The target was an alpha-isopropylmalate synthase regulatory domain-containing protein from Bacillaceae, possibly a single domain of it. The binding site spanned a face of beta strands, with adjoining loops and helical residues, and the binder was a helical miniprotein of 85 residues.

Target sequence: MKYYSDNFYELIDLQVISNPIFPSASVKIKKGNQIFMSSTFGSGPIDALYSSIKEIIDLDIKLLEYKIRSVSRGKEALGKVKLQVDYKGEKYIAKTTDTDVIKSSALAYINVVNSNVVGNLLPV

Starting binder: QSLSELLSRFSEEEMRAVIEELGVEPEFRDLMLEMLQMFARMGSPSSPEEGREGKQKFKGLPPEERRRFLESMSRVVEALQRRAQ

Predicted structure:
């Protein structure tokens, strides 16, 4: 397993409660040797999920675009997530695929941060 | 049906009764009732301007307590949905 920097985030666990009129989410995220947990509610399950992640990953990240596409292959459905964000005037994109679209959405957010924002914050 | 539309159909006493019937942790009951009444007035649980005091109290809970609180709140909302049908 590759070693990651102390600023690298890892998704440990997530739970989304899908009551359509009261959505909420909980996430557990590792940074370095510490595990952080957040729980929020929102206007939808993805809003709650991303709000929970934002509480732990305290960066001024603005969501520009979030898209889900379903791709059927026989009886198997795959959820493709495209996430585009703005951070300090720069645009970043992550794309993920998983049978669990909620997990795919969380990973897209975490991946865009790890690959593009954390790398830019490291000293030269 | 929105959360506000659902909740506006119940009195404070009816909401409190459901909270107690479901066995919500006693420490959560006052905040939960406050937040349900706020949602009844606002039209959206995610409105940033309305319900600031209740949202701040919720955010002041430790993260594990916030998770349990939201699980209990979801059960209460589901019970109220059933009673409204």

All structures and outcomes here were computed, and none was measured in an experiment. At the start, the binder's fifth helix lay across the target's strands, its third and fourth helices met target F41, and its first helix rested against target I21. Each trial made substitutions in the running best binder and was compared with it.

In trial 1, the R29S/M35L/L70I form was predicted to grip the target less tightly. Binder L70 had nestled among target F22, S24, S39, T40 and F41, whereas isoleucine lost both aromatic rings. L35 only grazed target F41, which methionine had covered, and position 29 made no lasting contact. Poorer hydrophobic packing probably outweighed new bonds from binder R67 to target D13 and Q15.

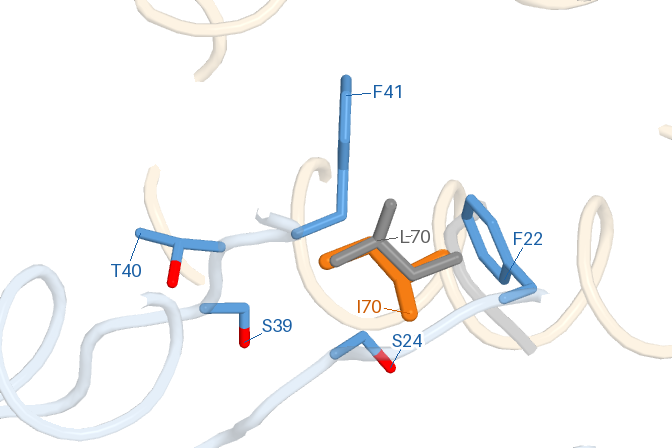
Binder L70I beside target F22, S24, S39, T40 and F41, with the old side chain gray, the new one orange and target residues blue. Only one of the repeated predictions is pictured each time, with dashes for its possible hydrogen bonds; only those that persist from model to model count as bonds in the text.

In trial 2, predicted affinity was lost as a result of S2R/F39M/R66K. Binder F39 had bridged target F22 and F41, but methionine reached only F22. K66 kept arginine's salt bridge with target E55 while dropping its hydrogen bond to the target S39 backbone. Either loss could have mattered, while position 2 stayed peripheral.

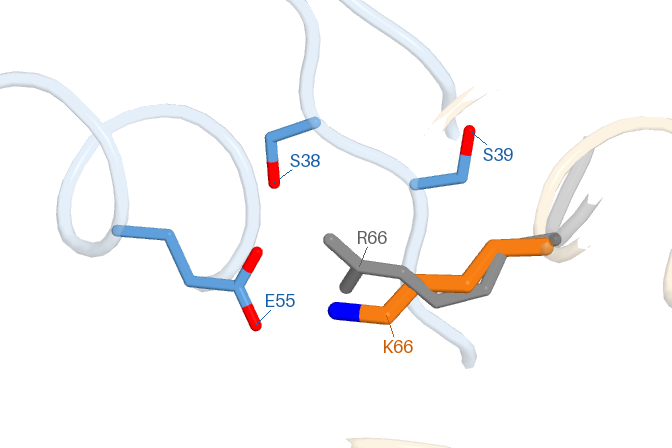
Binder R66K with target S38, S39 and E55.

In trial 3, swapping in Q1M/R67A/S74N left an equally good binder in the prediction. Alanine gave up the packing of binder R67 against target S26 and M37. N74, longer than serine, settled against target I17 and F22 and hydrogen-bonded to N19, while position 1 still just brushed target I21. A gain and a loss may have cancelled, and nothing was kept.

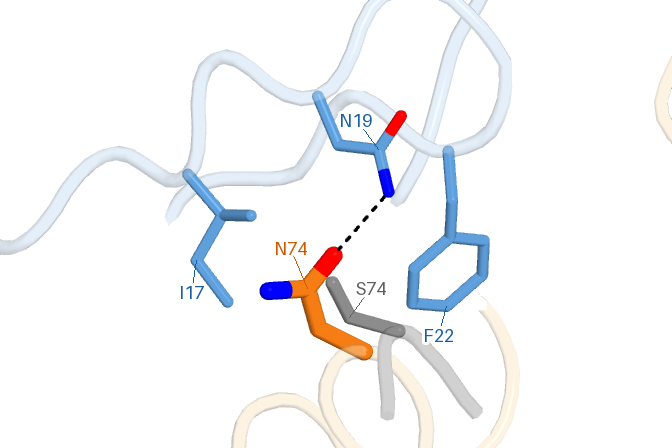
Binder S74N with target I17, N19 and F22.

In trial 4, with S2D/M32I/L70I engineered in, the target was expected to find the binder a looser partner. This time I70 held target F22, S24 and F41 but lost S39 and T40. Positions 2 and 32 contributed little contact before or after. Isoleucine branches close to the backbone and may have been unable to fill the space as leucine did.

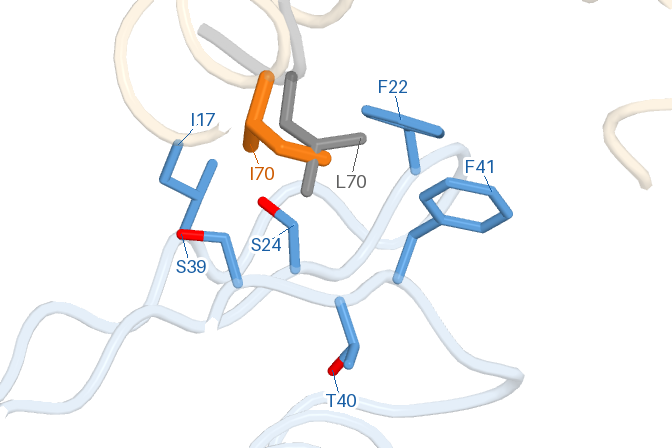
Binder L70I among target I17, F22, S24, S39, T40 and F41.

In trial 5, E64R/L70I was predicted to make the binder bind worse. I70 again lost target F22 and F41, and position 64 gave up a faint contact with target M37. Binder R67 shifted from target M37 to D13 and Q15. The recurring decline with different companions implicated L70I, although it was never tested alone.

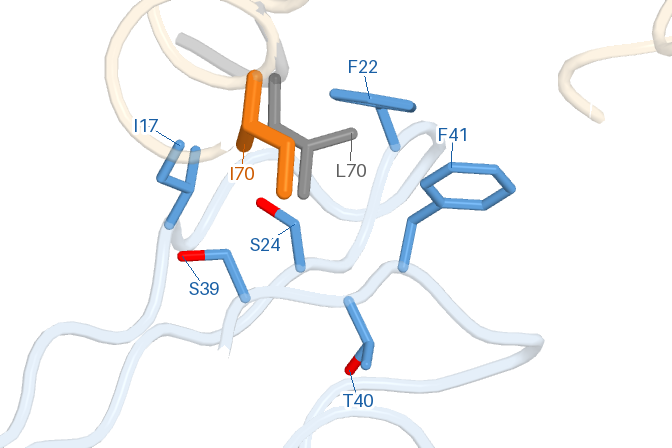
Binder L70I with target I17, F22, S24, S39, T40 and F41.

In trial 6, with the running best as the baseline, F58Y/E78R kept predicted affinity about level. Tyrosine preserved the ring contact with target F41 and added packing and a backbone hydrogen bond at target S39. R78 only skimmed the region around target N19. Binder P63 and R67 both left target M37, perhaps offsetting the gain, and the starting design remained the running best.

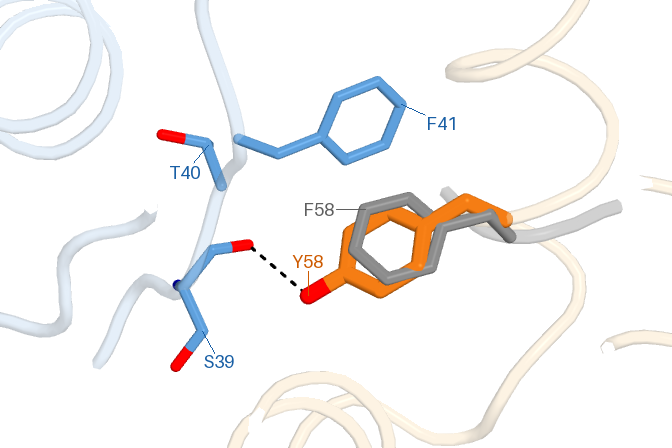
Binder F58Y with target S39, T40 and F41.

In trial 7, the L6F/E64S/R66K form gripped the target less tightly in the model. K66 lost both the salt bridge to target E55 and the hydrogen bond to the S39 backbone, suggesting that lysine's single amino group replaced arginine's broad guanidinium poorly. F6, despite its bulk, touched target I21 less than leucine had. Position 64 remained marginal.

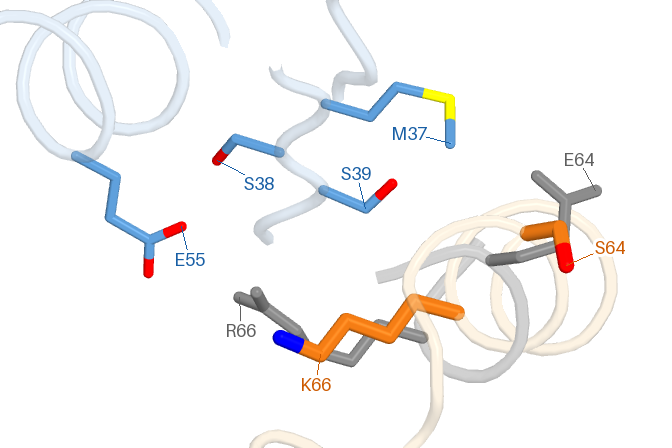
Binder R66K and E64S with target M37, S38, S39 and E55.

In trial 8, predicted affinity was gained as a result of P63W. Proline had reached only target M37. Tryptophan spread over target D13, S26, V27, K28, M37 and S38, hydrogen-bonding to the backbone of V27 and S38. A broad ring with a hydrogen-bond donor apparently suited this partly polar strand surface. The pose also adjusted: binder R67 paired with target D13, while binder R66 released target E55. This lone substitution was carried forward.

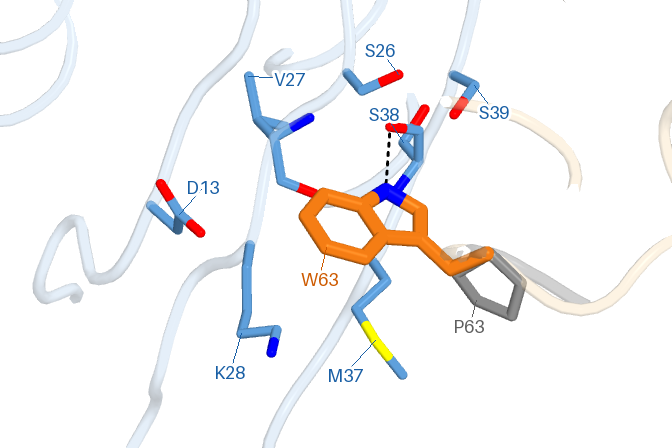
Binder P63W with target D13, S26, V27, K28, M37, S38 and S39, the old binder laid onto the new pose.

In trial 9, swapping in K59R/R67T/S74H left a far weaker binder by prediction. In the running best, binder K59 bonded to target E55 and the S39 backbone, R67 engaged target D13 and Q15, and S74 hydrogen-bonded to target N19. The variant could not be placed reliably on the target, so its contacts were unknown. Disturbing these polar anchors together may have been too much.

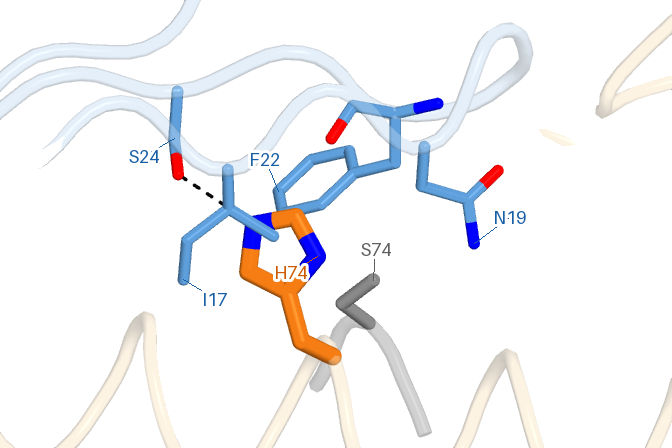
Binder S74H with target I17, N19, F22 and S24.

In trial 10, with K59N/R66L built in, the target was predicted to find the binder a looser partner. The short, neutral N59 lost lysine's bonds to target E55 and S39, and L66 only grazed target S39, against which arginine had rested. Binder W63 also exchanged its hydrogen bonds to the target backbone for one to D13. The long basic side chains probably helped hold the helices in position.

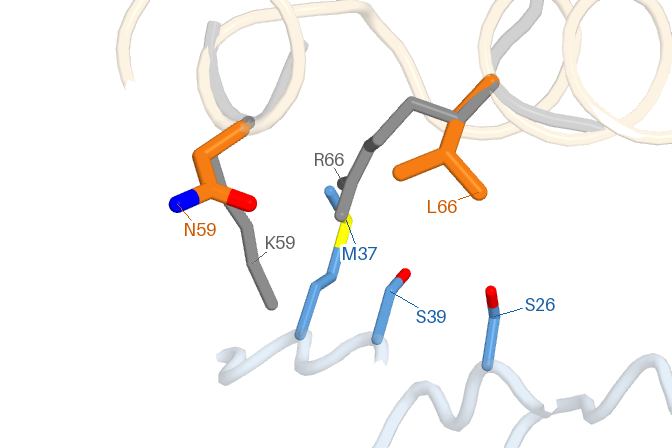
Binder R66L and K59N with target S26, M37 and S39, the old binder laid onto the new pose.

In trial 11, R67A made the binder bind far worse in the calculation. The backbone hydrogen bond to target Q15 survived, but the salt bridge with D13 and the packing against Q15 vanished. Binder W63 also lost its bond to target S38. The same substitution had been tolerated in trial 3, where N74 accompanied it and R67 had no salt bridge to lose, so arginine's value seemed to depend on its surroundings.

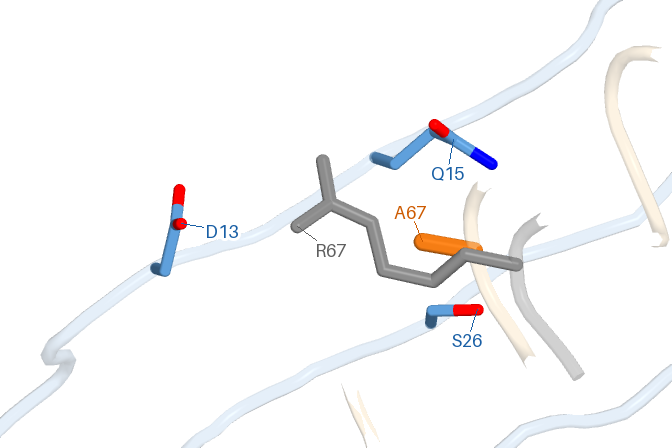
Binder R67A with target D13, Q15 and S26.

In trial 12, measured against the running best, E27Q/S44D/E71Q raised predicted affinity. Binder E71 had merely brushed target I17, whereas glutamine lay against I17 and Q15 and hydrogen-bonded to Q15. A neutral amide can donate hydrogen bonds and avoids placing negative charge near target D13. Positions 27 and 44 made no lasting contact, so Q71 was the likeliest contributor, though it was not isolated. All three were carried forward.

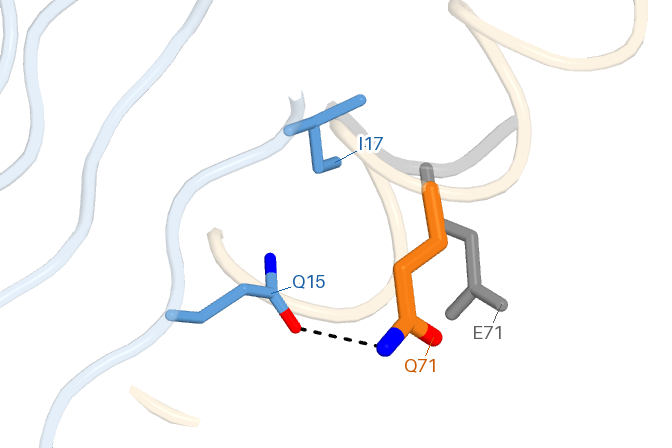
Binder E71Q with target Q15 and I17.

In trial 13, the K55M/R67A form was expected to grip the target less tightly. Binder M55 lay against target F41 as lysine had, but A67 again forfeited the salt bridge to target D13, along with packing at Q15 and S26. Binder L3 and L6 also slipped from target I21, and F58 from target F41. The direction agreed with trial 11, although this decline was less severe.

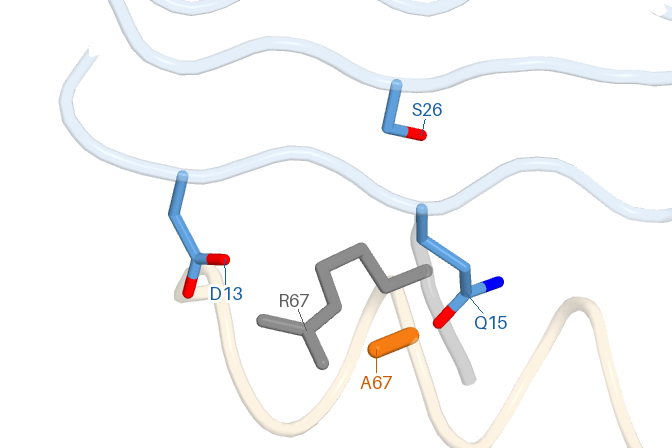
Binder R67A beside target D13, Q15 and S26.

In trial 14, a large amount of predicted affinity was lost as a result of F39I/W63S/S74I. The model found no dependable arrangement for the complex. The substitutions removed the binder ring between target F22 and F41, the tryptophan covering the strands, and the hydroxyl that bonded to target N19. Given trial 8, losing W63 was a plausible cause, but its share could not be separated.

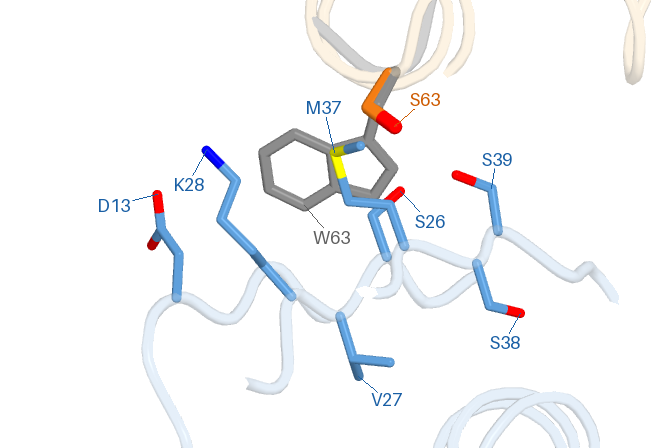
Binder W63S with target D13, S26, V27, K28, M37, S38 and S39, the variant laid onto the earlier design's pose.

In trial 15, swapping in L3A/S74N gave a binder predicted to be stronger. N74 kept serine's hydrogen bond to target N19 and added packing against I17 and F22, while the smaller A3 still reached target I21. Binder P45 and S46 gained contacts with target P23 and S43, and binder Q71 left target I17. Asparagine made the same contacts as in trial 3, now with R67 intact, which suggested that it helped. Both substitutions were carried forward.

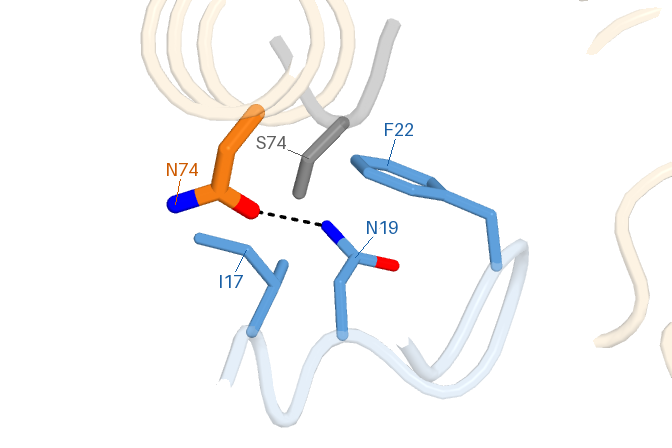
Binder S74N beside target I17, N19 and F22.

In trial 16, with S2H/Q81R introduced, the target was expected to find the binder an essentially unchanged partner. H2 lost a glancing contact with target I21, and R81, like glutamine, only skirted that loop. Binder L7 and F39 picked up contact with target I21 without evident benefit. Both substituted positions appeared peripheral, and the running best was retained.

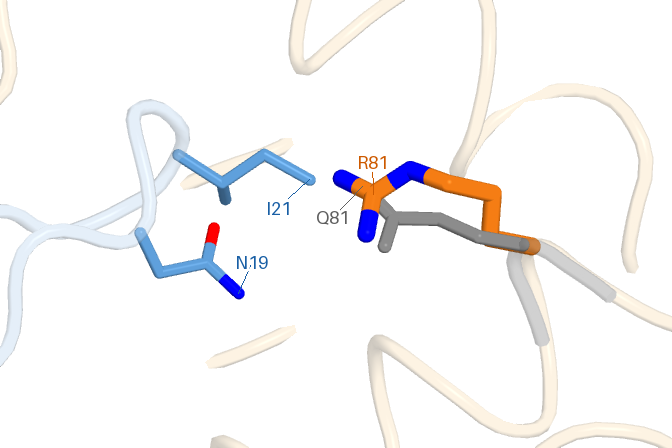
Binder Q81R with target N19 and I21.

In trial 17, A3G/P45N/R67H was predicted to make the binder bind far worse. Histidine, shorter than arginine and mostly neutral, still engaged target Q15 but lost D13 and S26. N45 gave up proline's contact with target P23, neighbouring binder S46 left target G42 and S43, and G3 hardly reached target I21. The missing salt bridge and the detached loop probably both contributed.

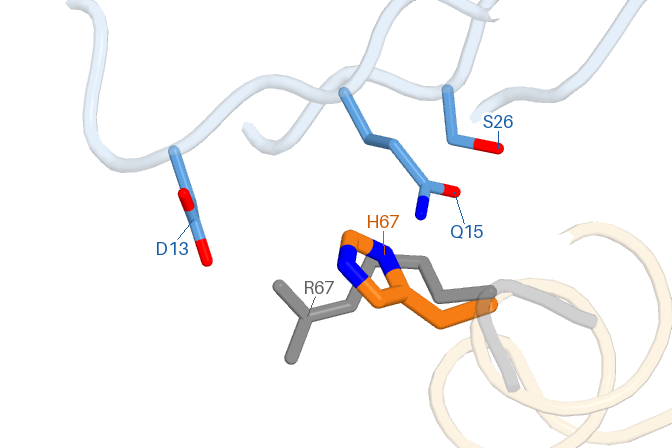
Binder R67H with target D13, Q15 and S26.

In trial 18, relative to the running best, D44E/E64M/L70M sharply lowered predicted affinity. M64 removed a salt bridge that glutamate had by now formed with target K28. M70 kept target S24 and F41 but traded F22 for S39. E44 lost a faint touch on target S43, and binder P45 and S46 came away from the target too. Binder L7 and L36 reached target F22, apparently without making up for these losses.

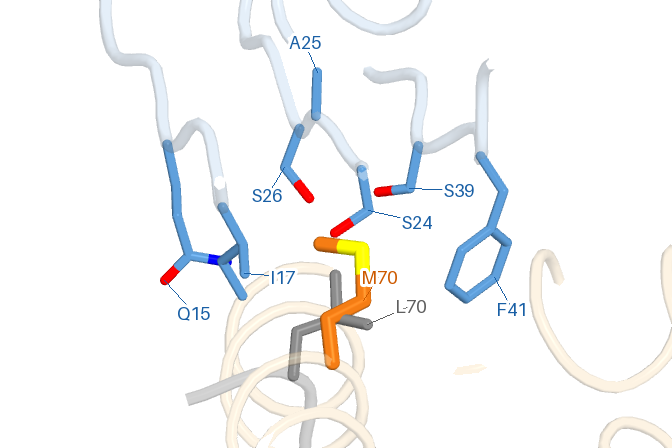
Binder L70M with target Q15, I17, S24, A25, S26, S39 and F41.

The best design overall came from trial 15 and carried L3A/E27Q/S44D/P63W/E71Q/S74N. It was predicted to bind far better than the starting design, with a confidently modelled interface.

Final binder: QSASELLSRFSEEEMRAVIEELGVEPQFRDLMLEMLQMFARMGDPSSPEEGREGKQKFKGLPWEERRRFLQSMNRVVEALQRRAQ

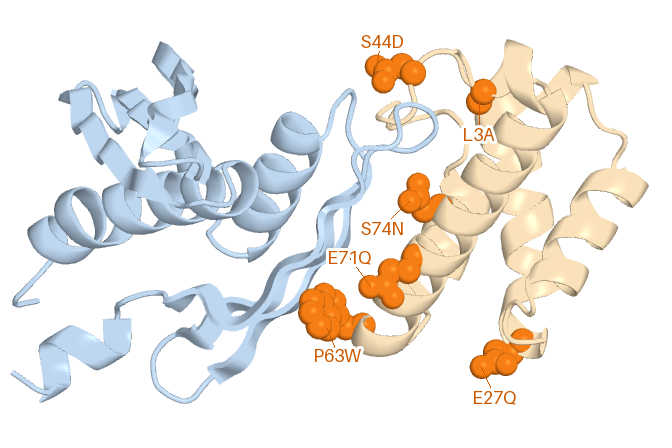
The whole final complex, with the target pale blue, the binder pale orange and side chains that differ from the start as orange spheres.

The predictions favored a binder whose fifth helix carried most of the interface. The clearest preferences, each tested alone, were tryptophan at binder position 63, covering the target strands and bonding to their backbone, and, in that setting, arginine at 67 to reach target D13. Evidence from combined substitutions favored leucine at 70 and phenylalanine at 39 against target F22 and F41, supported by binder M35, F58, M73 and V77. It also favored neutral amides at 71 and 74, facing target Q15 and N19, lysine at 59 for target E55, glutamate at 64 for target K28, and arginine at 66 beside target S39.

The changes to avoid, on these predictions, were shortening or neutralizing binder R67, shrinking W63, replacing L70 with isoleucine or methionine, and substituting K59 or R66. Variants that loosened the binder loop at P45 and S46 also fared poorly, while substitutions at peripheral positions such as 2, 78 and 81 showed no clear benefit.